Client: How does the starting nanobody sit on this PemK-like protein from Bacillota?

Target: MDLEIGQVISARIRFNNFGLKSSSKHPYLIVGIDEELRTVEIAQLDSLQGKEYKAAMRCNKVIFCDEPIETVIDRDSYVQLDNTFRVELYDGLTRYRRQTDKLSEEKLKDVLKSYRSYHEVHHIDENKQVYMDRGEFENLQNT

Nanobody: QVQLQESGGGLVQPGGSLRLSCAASGTTNDMSVAGWYRQAPGKERELVASIIMADKLKYAESVEGRFTISRDNVKNTLYLQMNSLKPEDTAMYYCRDSFRNSWGQGTQVTVSS

The two are predicted to dock like this:
């Protein structure tokens, strides 16, 4: 049961500590797994289609779907480097994967570098410091 | 880059208490995933306690009920209150910003009669 960095999960999550929740499932790239803390670190993915101006923003990292052809995204996308969350690591979390493939190694390394570099100089606002344990996460999927 | 400076270690008798402090400085002030680790001579480093995001706390079983982790967001300081200390708590204690993977240099805690 092996969640891996570079896989994509589709899920509903809580967005902030005032209770704002997603109304539908959305894709999130796994950017970190901490076995010791039992946490999975995810960052929001979105389609670049119709939002090409997003490519110029420092808080976004573009992932092109081809060369090589990616399987975990079906179109050119961007990772929202500033929109990151943590979920408890548990075996059942794997059922929310889009598929078992990962982002290609080279693009994944590039995204992770951008993600870590962004957070070297930017903080997470306390209101957006979101952690969801297994119970909360599962409940969000069933509503 | 986050800079972490620990203090508060020392020699204490069994049953005693110590309070460790870890002051964080740098361009970011949000020790959003942070914790205390320890390593005794000849042993692997182990997690002691952590704060994950706003308010999730996690403790090693061996210290639960005796140690309390806390964070002062105004001072950007992480604390570990260590009560009812035992000889097996003897170790070098390290502060870590787990989000940014930054470590302090460590502070020695020695519990000995």
């Amino acid at each position: 049961m092996d969640l891996e960095i570079g896989q994509v999960i589709s899920a509903r999550i809580r967005f902030n500590n005032f209770g704002l929740k997603s109304s539908s499932k959305h894709p999130y790239l796994i950017v970190g797994i901490d076995e010791e803390l039992r946490t999975v670190e995810i960052a929001q993915l979105d389609s670049l289609q119709g939002k090409e101006y997003k490519a110029a923003m420092r808080c976004n990292k573009v992932i092109f779907c081809d060369e090589p052809i990616e399987t975990v995204i079906d179109r050119d996308s961007y990772v929202q480097l500033d929109n990151t969350f943590r979920v408890e690591l548990y075996d059942g979390l794997t059922r929310y994967r889009r598929q078992t493939d990962k982002l290609s190694e080279e693009k994944l390394k590039d995204v992770l570098k951008s993600y870590r570099s962004y957070h070297e100089v930017h903080h997470i606002d306390e209101n957006k410091q979101v952690y969801m344990d297994r119970g909360e996460f599962e409940n969000l999927q069933n509503t | 880059q986050v800079q972490l400076q620990e203090s508060g270690g020392g020699l204490v008798q069994p049953g005693g208490s110590l309070r460790l402090s870890c002051a964080a400085s740098g361009t970011t002030n949000d020790m959003s995933v942070a914790g205390w680790y320890r390593q005794a001579p000849g042993k692997e480093r182990e997690l002691v306690a952590s704060i994950i995001m706003a308010d999730k706390l996690k403790y090693a079983e061996s210290v639960e009920g005796r140690f309390t982790i806390s964070r002062d967001n105004v001072k950007n300081t992480l604390y570990l209150q260590m009560n009812s200390l035992k000889p097996e708590d003897t170790a070098m204690y390290y502060c870590r910003d787990s989000f940014r993977n930054s470590w302090g240099q460590g502070t020695q805690v020695t519990v000995s009669s």

Consultant: CDR1 lies along target residues V121 to Q129, CDR2 gathers around target Y131, CDR3 meets the helix bearing Y115 and H119, and the framework touches target E36 and L37. Numbering is sequential along each chain. All structures and outcomes here are computed, so real binding may differ.

Client: What does S32Y/S50A/I52Y/M53L do to the nanobody?

Consultant: S32 touches target Q129, S50 grazes L37, I52 rests on T39 and Y131, and M53 spans R86 and Q129 to Y131. The modelled interface deteriorates. With no reliable pose, crowding by the tyrosines is only a guess.

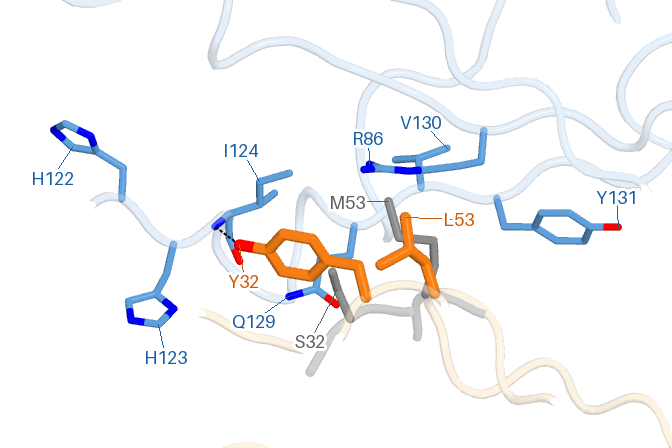
M53L and S32Y near target R86, Q129 and Y131, with old side chains gray, new ones orange and target residues blue. In every panel, a dashed line is a polar contact in that particular model; a bond that most other predictions lack is treated as absent in the text.

Client: And F99Y/R100G?

Consultant: F99 nestles among target E41, R86, Y115, H119 and I124, while R100 hydrogen-bonds to H119's backbone. This comes out behind in the prediction. Its placement is uncertain, though glycine cannot supply that side-chain bond.

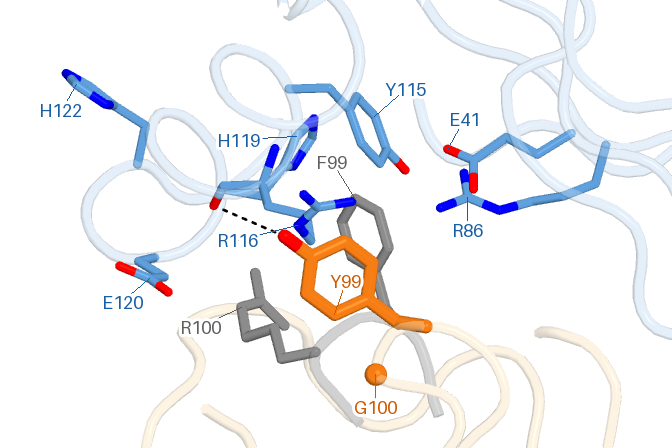
F99Y and R100G near target Y115 and H119.

Client: What about D30M/S32P/A34G/K56R?

Consultant: D30 bonds to target I124's backbone, S32 meets Q129, A34 has no steady partner, and K56 leans on Y131. The variant is predicted to bind worse, without a clear pose. Proline might distort CDR1.

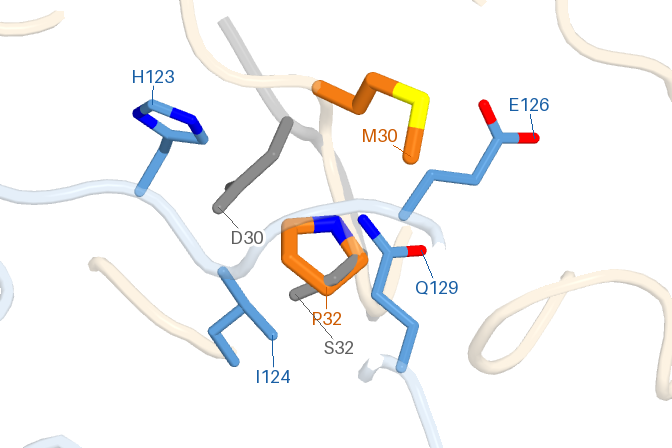
D30M and S32P near target I124 and Q129, overlaid on the earlier pose.

Client: M53D/K56F/K58Y?

Consultant: M53 and K56 share target Y131, and K58 brushes E36 to R38. The combination is expected to hurt. No dependable arrangement emerges to explain why.

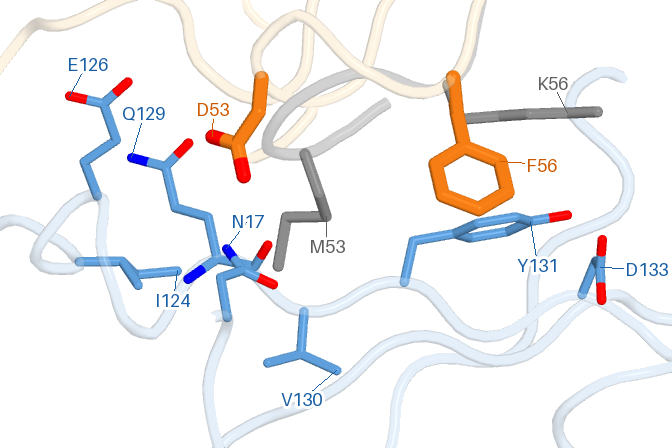
M53D and K56F near target Q129 and Y131, overlaid on the earlier pose.

Client: How about T28S/S32G/K58I?

Consultant: T28 lies against target V121 to H123, S32 against Q129, and K58 just reaches R38. The modelled interface worsens and the pose is unresolved. Smaller CDR1 side chains may offer too little surface.

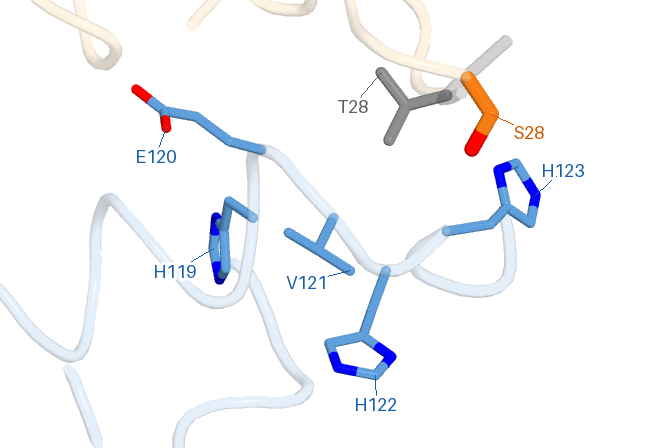
T28S near target V121, H122 and H123.

Client: T28S/V33D/A54T/R100Q?

Consultant: T28 and R100 flank target H122, V33 touches R86, and A54 skims N17 and Q129. This variant trails in the prediction. Its docking is too uncertain to blame any one change.

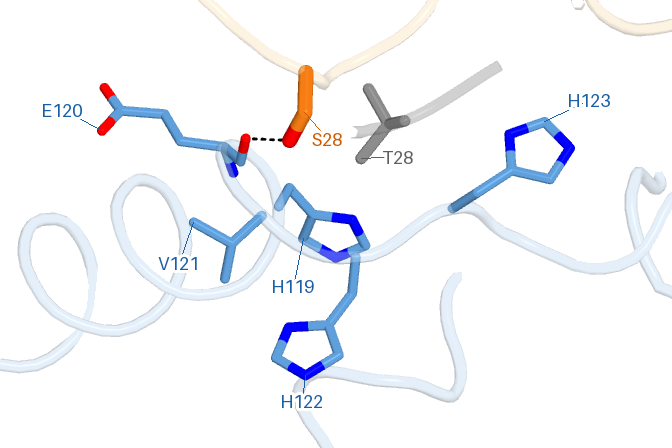
T28S beside target H119 to H123.

Client: What happens with S32D/A54L/F99L?

Consultant: S32 and, faintly, A54 meet target Q129, while F99 reaches from E41 to I124. Predicted binding is weaker, with no trustworthy contacts to interpret.

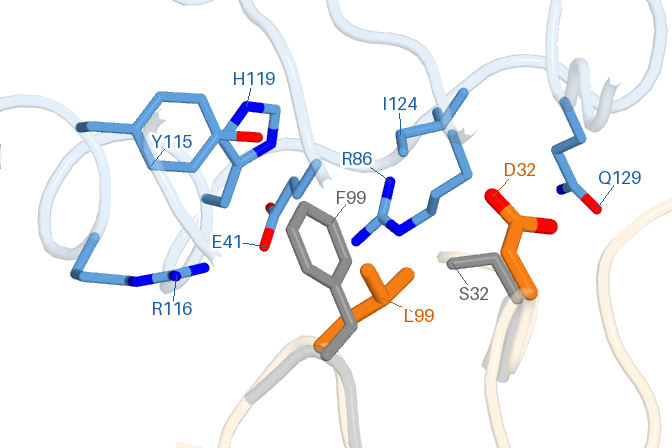
F99L and S32D near target H119 and Q129, overlaid on the earlier pose.

Client: And D30S/S32Y/A54G/F99L?

Consultant: Those three positions change again, along with D30, which touches target H123 and bonds to I124. The set is expected to hurt. The nanobody finds no settled position, leaving the cause open.

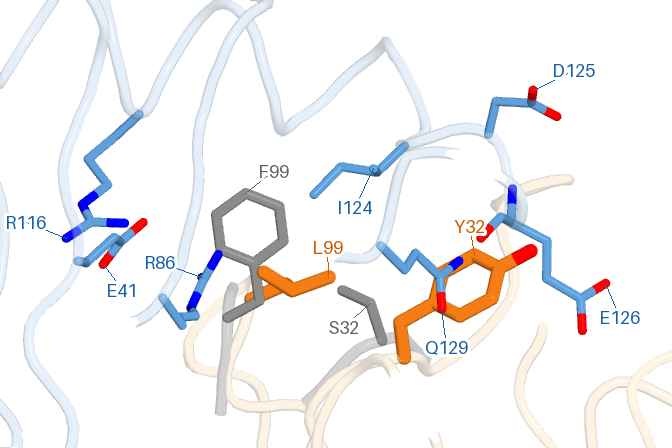
F99L and S32Y near target R86 and Q129, overlaid on the earlier pose.

Client: A54T/K56W/K58E/F99D?

Consultant: A54 and K58 make only glancing contacts, K56 meets target Y131, and F99 adjoins E41 and Y115. The modelled interface deteriorates. The pose is unreliable, but aspartate near target E41 could be repelled.

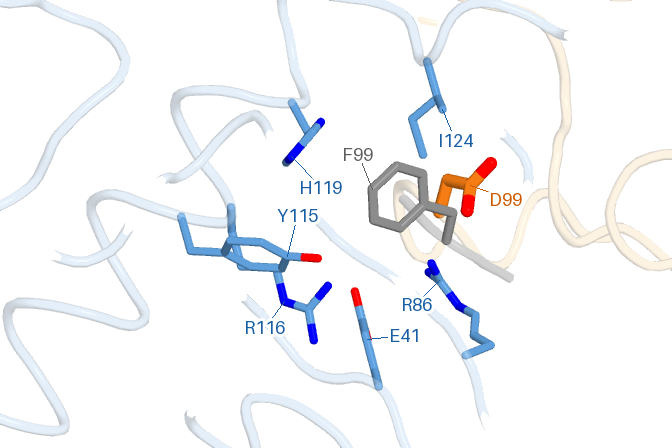
F99D near target E41 and Y115, overlaid on the earlier pose.

Client: What of D30Y/R96T/R100E?

Consultant: D30 and R100 bond to the target backbone, and R96 grazes D34. The prediction puts this behind, with no firm pose. Losing two arginines may poorly suit a surface carrying D34 and E120.

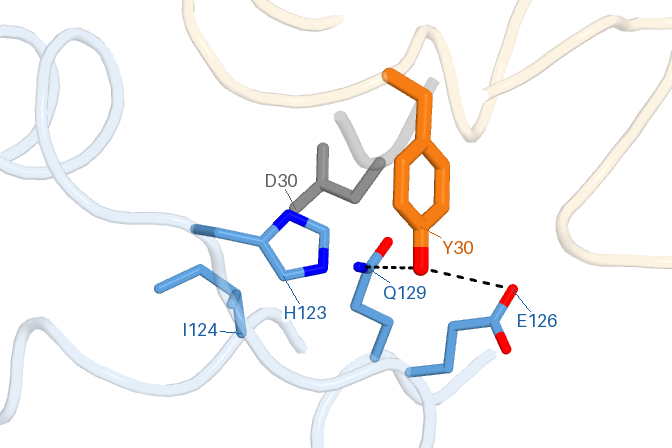
D30Y near target H123 and I124.

Client: D30G/I52Y?

Consultant: D30 holds target I124's backbone, and I52 fits against T39 and Y131. The pair is predicted to bind worse, and its placement is unclear. Both I52Y variants fall behind, hinting at limited room, though neither isolates it.

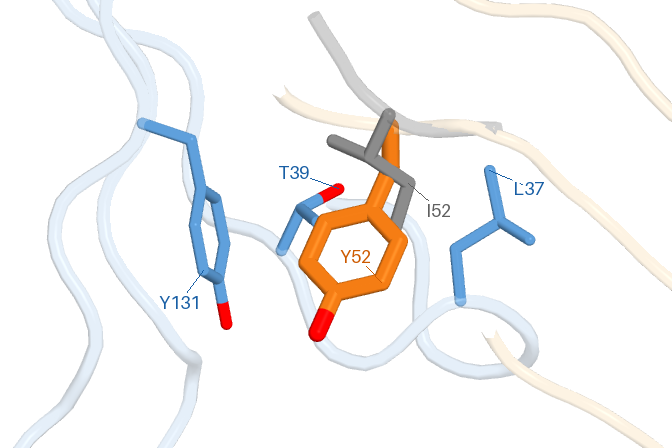
I52Y near target T39 and Y131, overlaid on the earlier pose.

Client: How does K56Y/K58R fare?

Consultant: K56 rests on target Y131, and K58 only brushes E36 to R38. The modelled interface improves greatly, making this the template for further changes. Y56 covers target Y131 and D133, while R58 lies against R38 despite their like charges. CDR1 also rearranges: D30 loses its hold, but N29 bonds to the backbone of target H119 and H122. Broader, flatter side chains may seat CDR2 better, though the two share the credit.

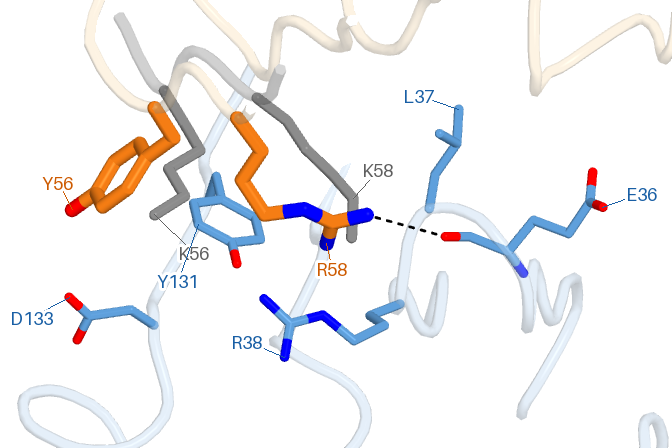
K58R and K56Y near target R38, Y131 and D133.

Client: From that template, M31Y/A34N/F99L?

Consultant: M31 has no steady partner, A34 grazes target L37, and F99 contacts E41, Y115, R116 and H119. This comes out far behind in the prediction. Y31 reaches target I124 and Q129, but L99 keeps only H119, and N29's bonds to H119 and H122 vanish. A weaker grip on the helix may be responsible.

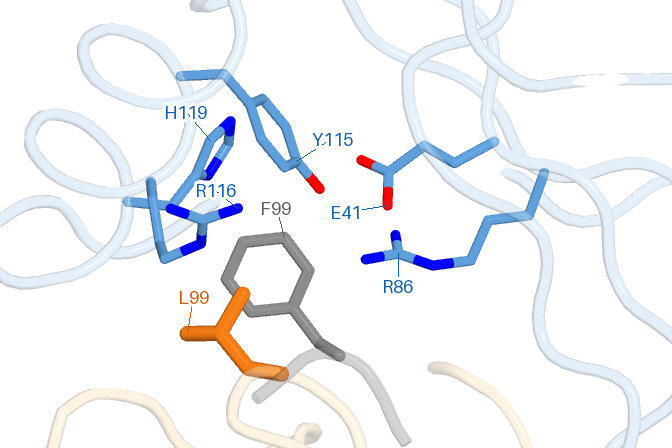
F99L near target Y115, R116 and H119.

Client: And just M31Y/F99L?

Consultant: Again M31 starts unengaged and F99 lies along the target helix. Predicted binding falls, though less steeply, so A34N seems costly in that combination. Y31 finds no lasting partner, L99 touches target H119 and I124, and the same N29 bonds disappear, possibly explaining the decline.

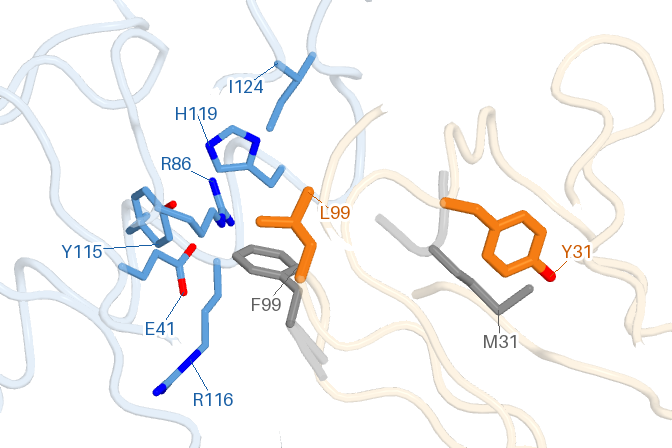
F99L and M31Y with target Y115, H119 and I124.

Client: T28I/M31Y/S32F/A34N?

Consultant: T28 hydrogen-bonds to target H122 and H123, S32 to Q129; M31 is free and A34 skims L37. This comes out ahead in the prediction and becomes the template. I28 lies along target V121 to H123, and Y31 contacts H123, I124 and Q129, bonding to I124's backbone. F32 and N34 contribute little directly, while Y56 and R58 gain bonds to target D133 and L37. Added packing may outweigh CDR1's lost hydrogen bonds, but no change is isolated.

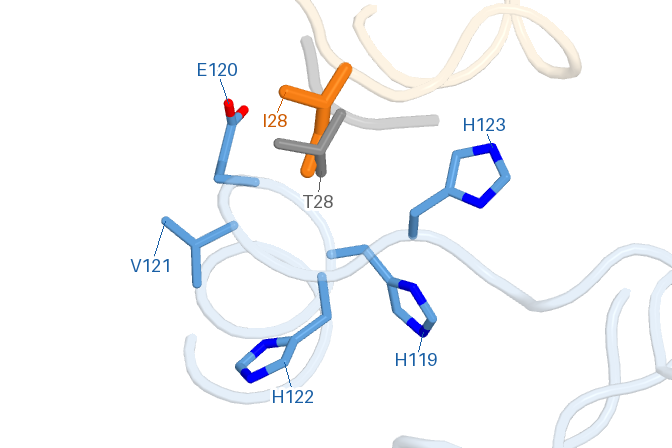
T28I near target V121, H122 and H123.

Client: What does D55S/F99L do there?

Consultant: D55 has no regular partner, and F99 touches target Y115, R116 and H119. The modelled interface deteriorates sharply. S55 stays unengaged, L99 loses target H119, and Y56 lets go of D133. Perhaps D55 helps shape CDR2, although the contacts hardly explain so large a drop.

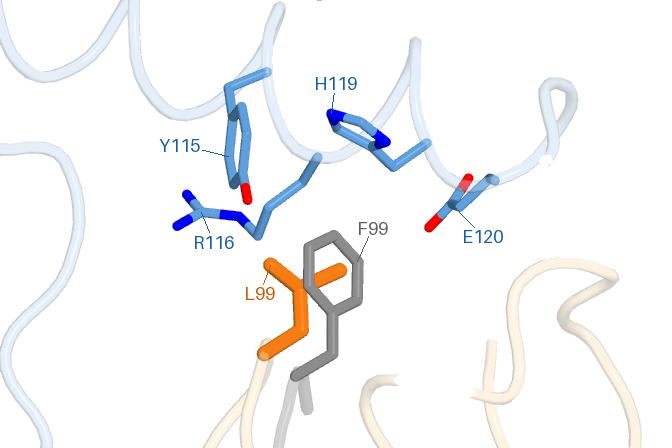
F99L beside target Y115, R116 and H119.

Client: D30S/M53N/F99L?

Consultant: D30 grazes target H123, M53 touches R86 and Q129, and F99 sits on the helix. The variant is predicted to bind better and takes over as the template. S30 is free, N53 just reaches target Y131, and L99 retains all three helix partners. Y31 now engages target R86 through packing and hydrogen bonds. Shortening residue 53 may make room for it; leucine's effect at 99 appears to depend on accompanying changes.

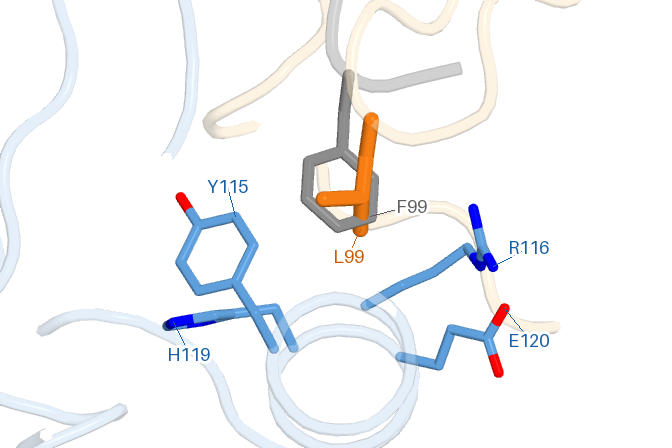
F99L with target Y115, H119 and E120.

Client: And V33I/R58K/R100T/N101D?

Consultant: V33 and N101 lack steady partners, R58 bonds to target L37's backbone, and R100 forms a salt bridge with E120. This is expected to hurt badly. No credible pose remains, plausibly because both arginine interactions are disturbed.

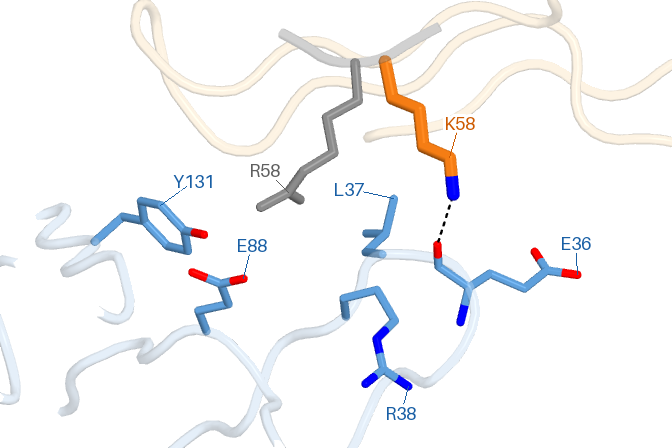
R58K near target L37 and R38.

Client: Which design leads overall?

Consultant: The one carrying K56Y/K58R, T28I/M31Y/S32F/A34N and D30S/M53N/F99L. It is predicted to bind far better than the start, with a confidently modelled interface.

Sequence: QVQLQESGGGLVQPGGSLRLSCAASGTINSYFVNGWYRQAPGKERELVASIINADYLRYAESVEGRFTISRDNVKNTLYLQMNSLKPEDTAMYYCRDSLRNSWGQGTQVTVSS

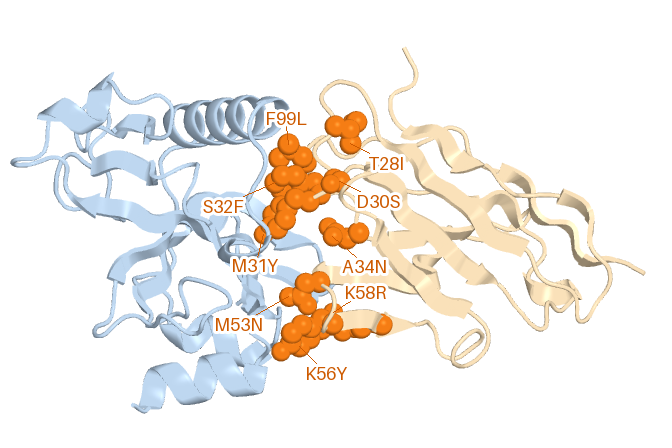
The final complex, with the target pale blue, the nanobody pale orange and changed side chains as orange spheres.

Client: So what does this target want?

Consultant: The predictions favor tyrosine at nanobody position 56 over target Y131 and D133, paired with arginine at 58 reaching L37's backbone. Nonpolar I52 and L47 support them. In CDR1, they favor N29 bonding to the target backbone at H119 and H122, and tyrosine at 31, whose ring meets R86, I124 and Q129 while its hydroxyl offers hydrogen bonds near E41 and R86. The target helix suits hydrophobic side chains at 32 and 99, and R96 and R100 pair with acidic D34 and E120.

They argue against replacing those arginines, enlarging 52 to tyrosine, or putting an acid at 99, although each warning rests on combined changes. Context matters too: M31Y and F99L appear in both losing and winning variants, so judge them alongside their neighbors.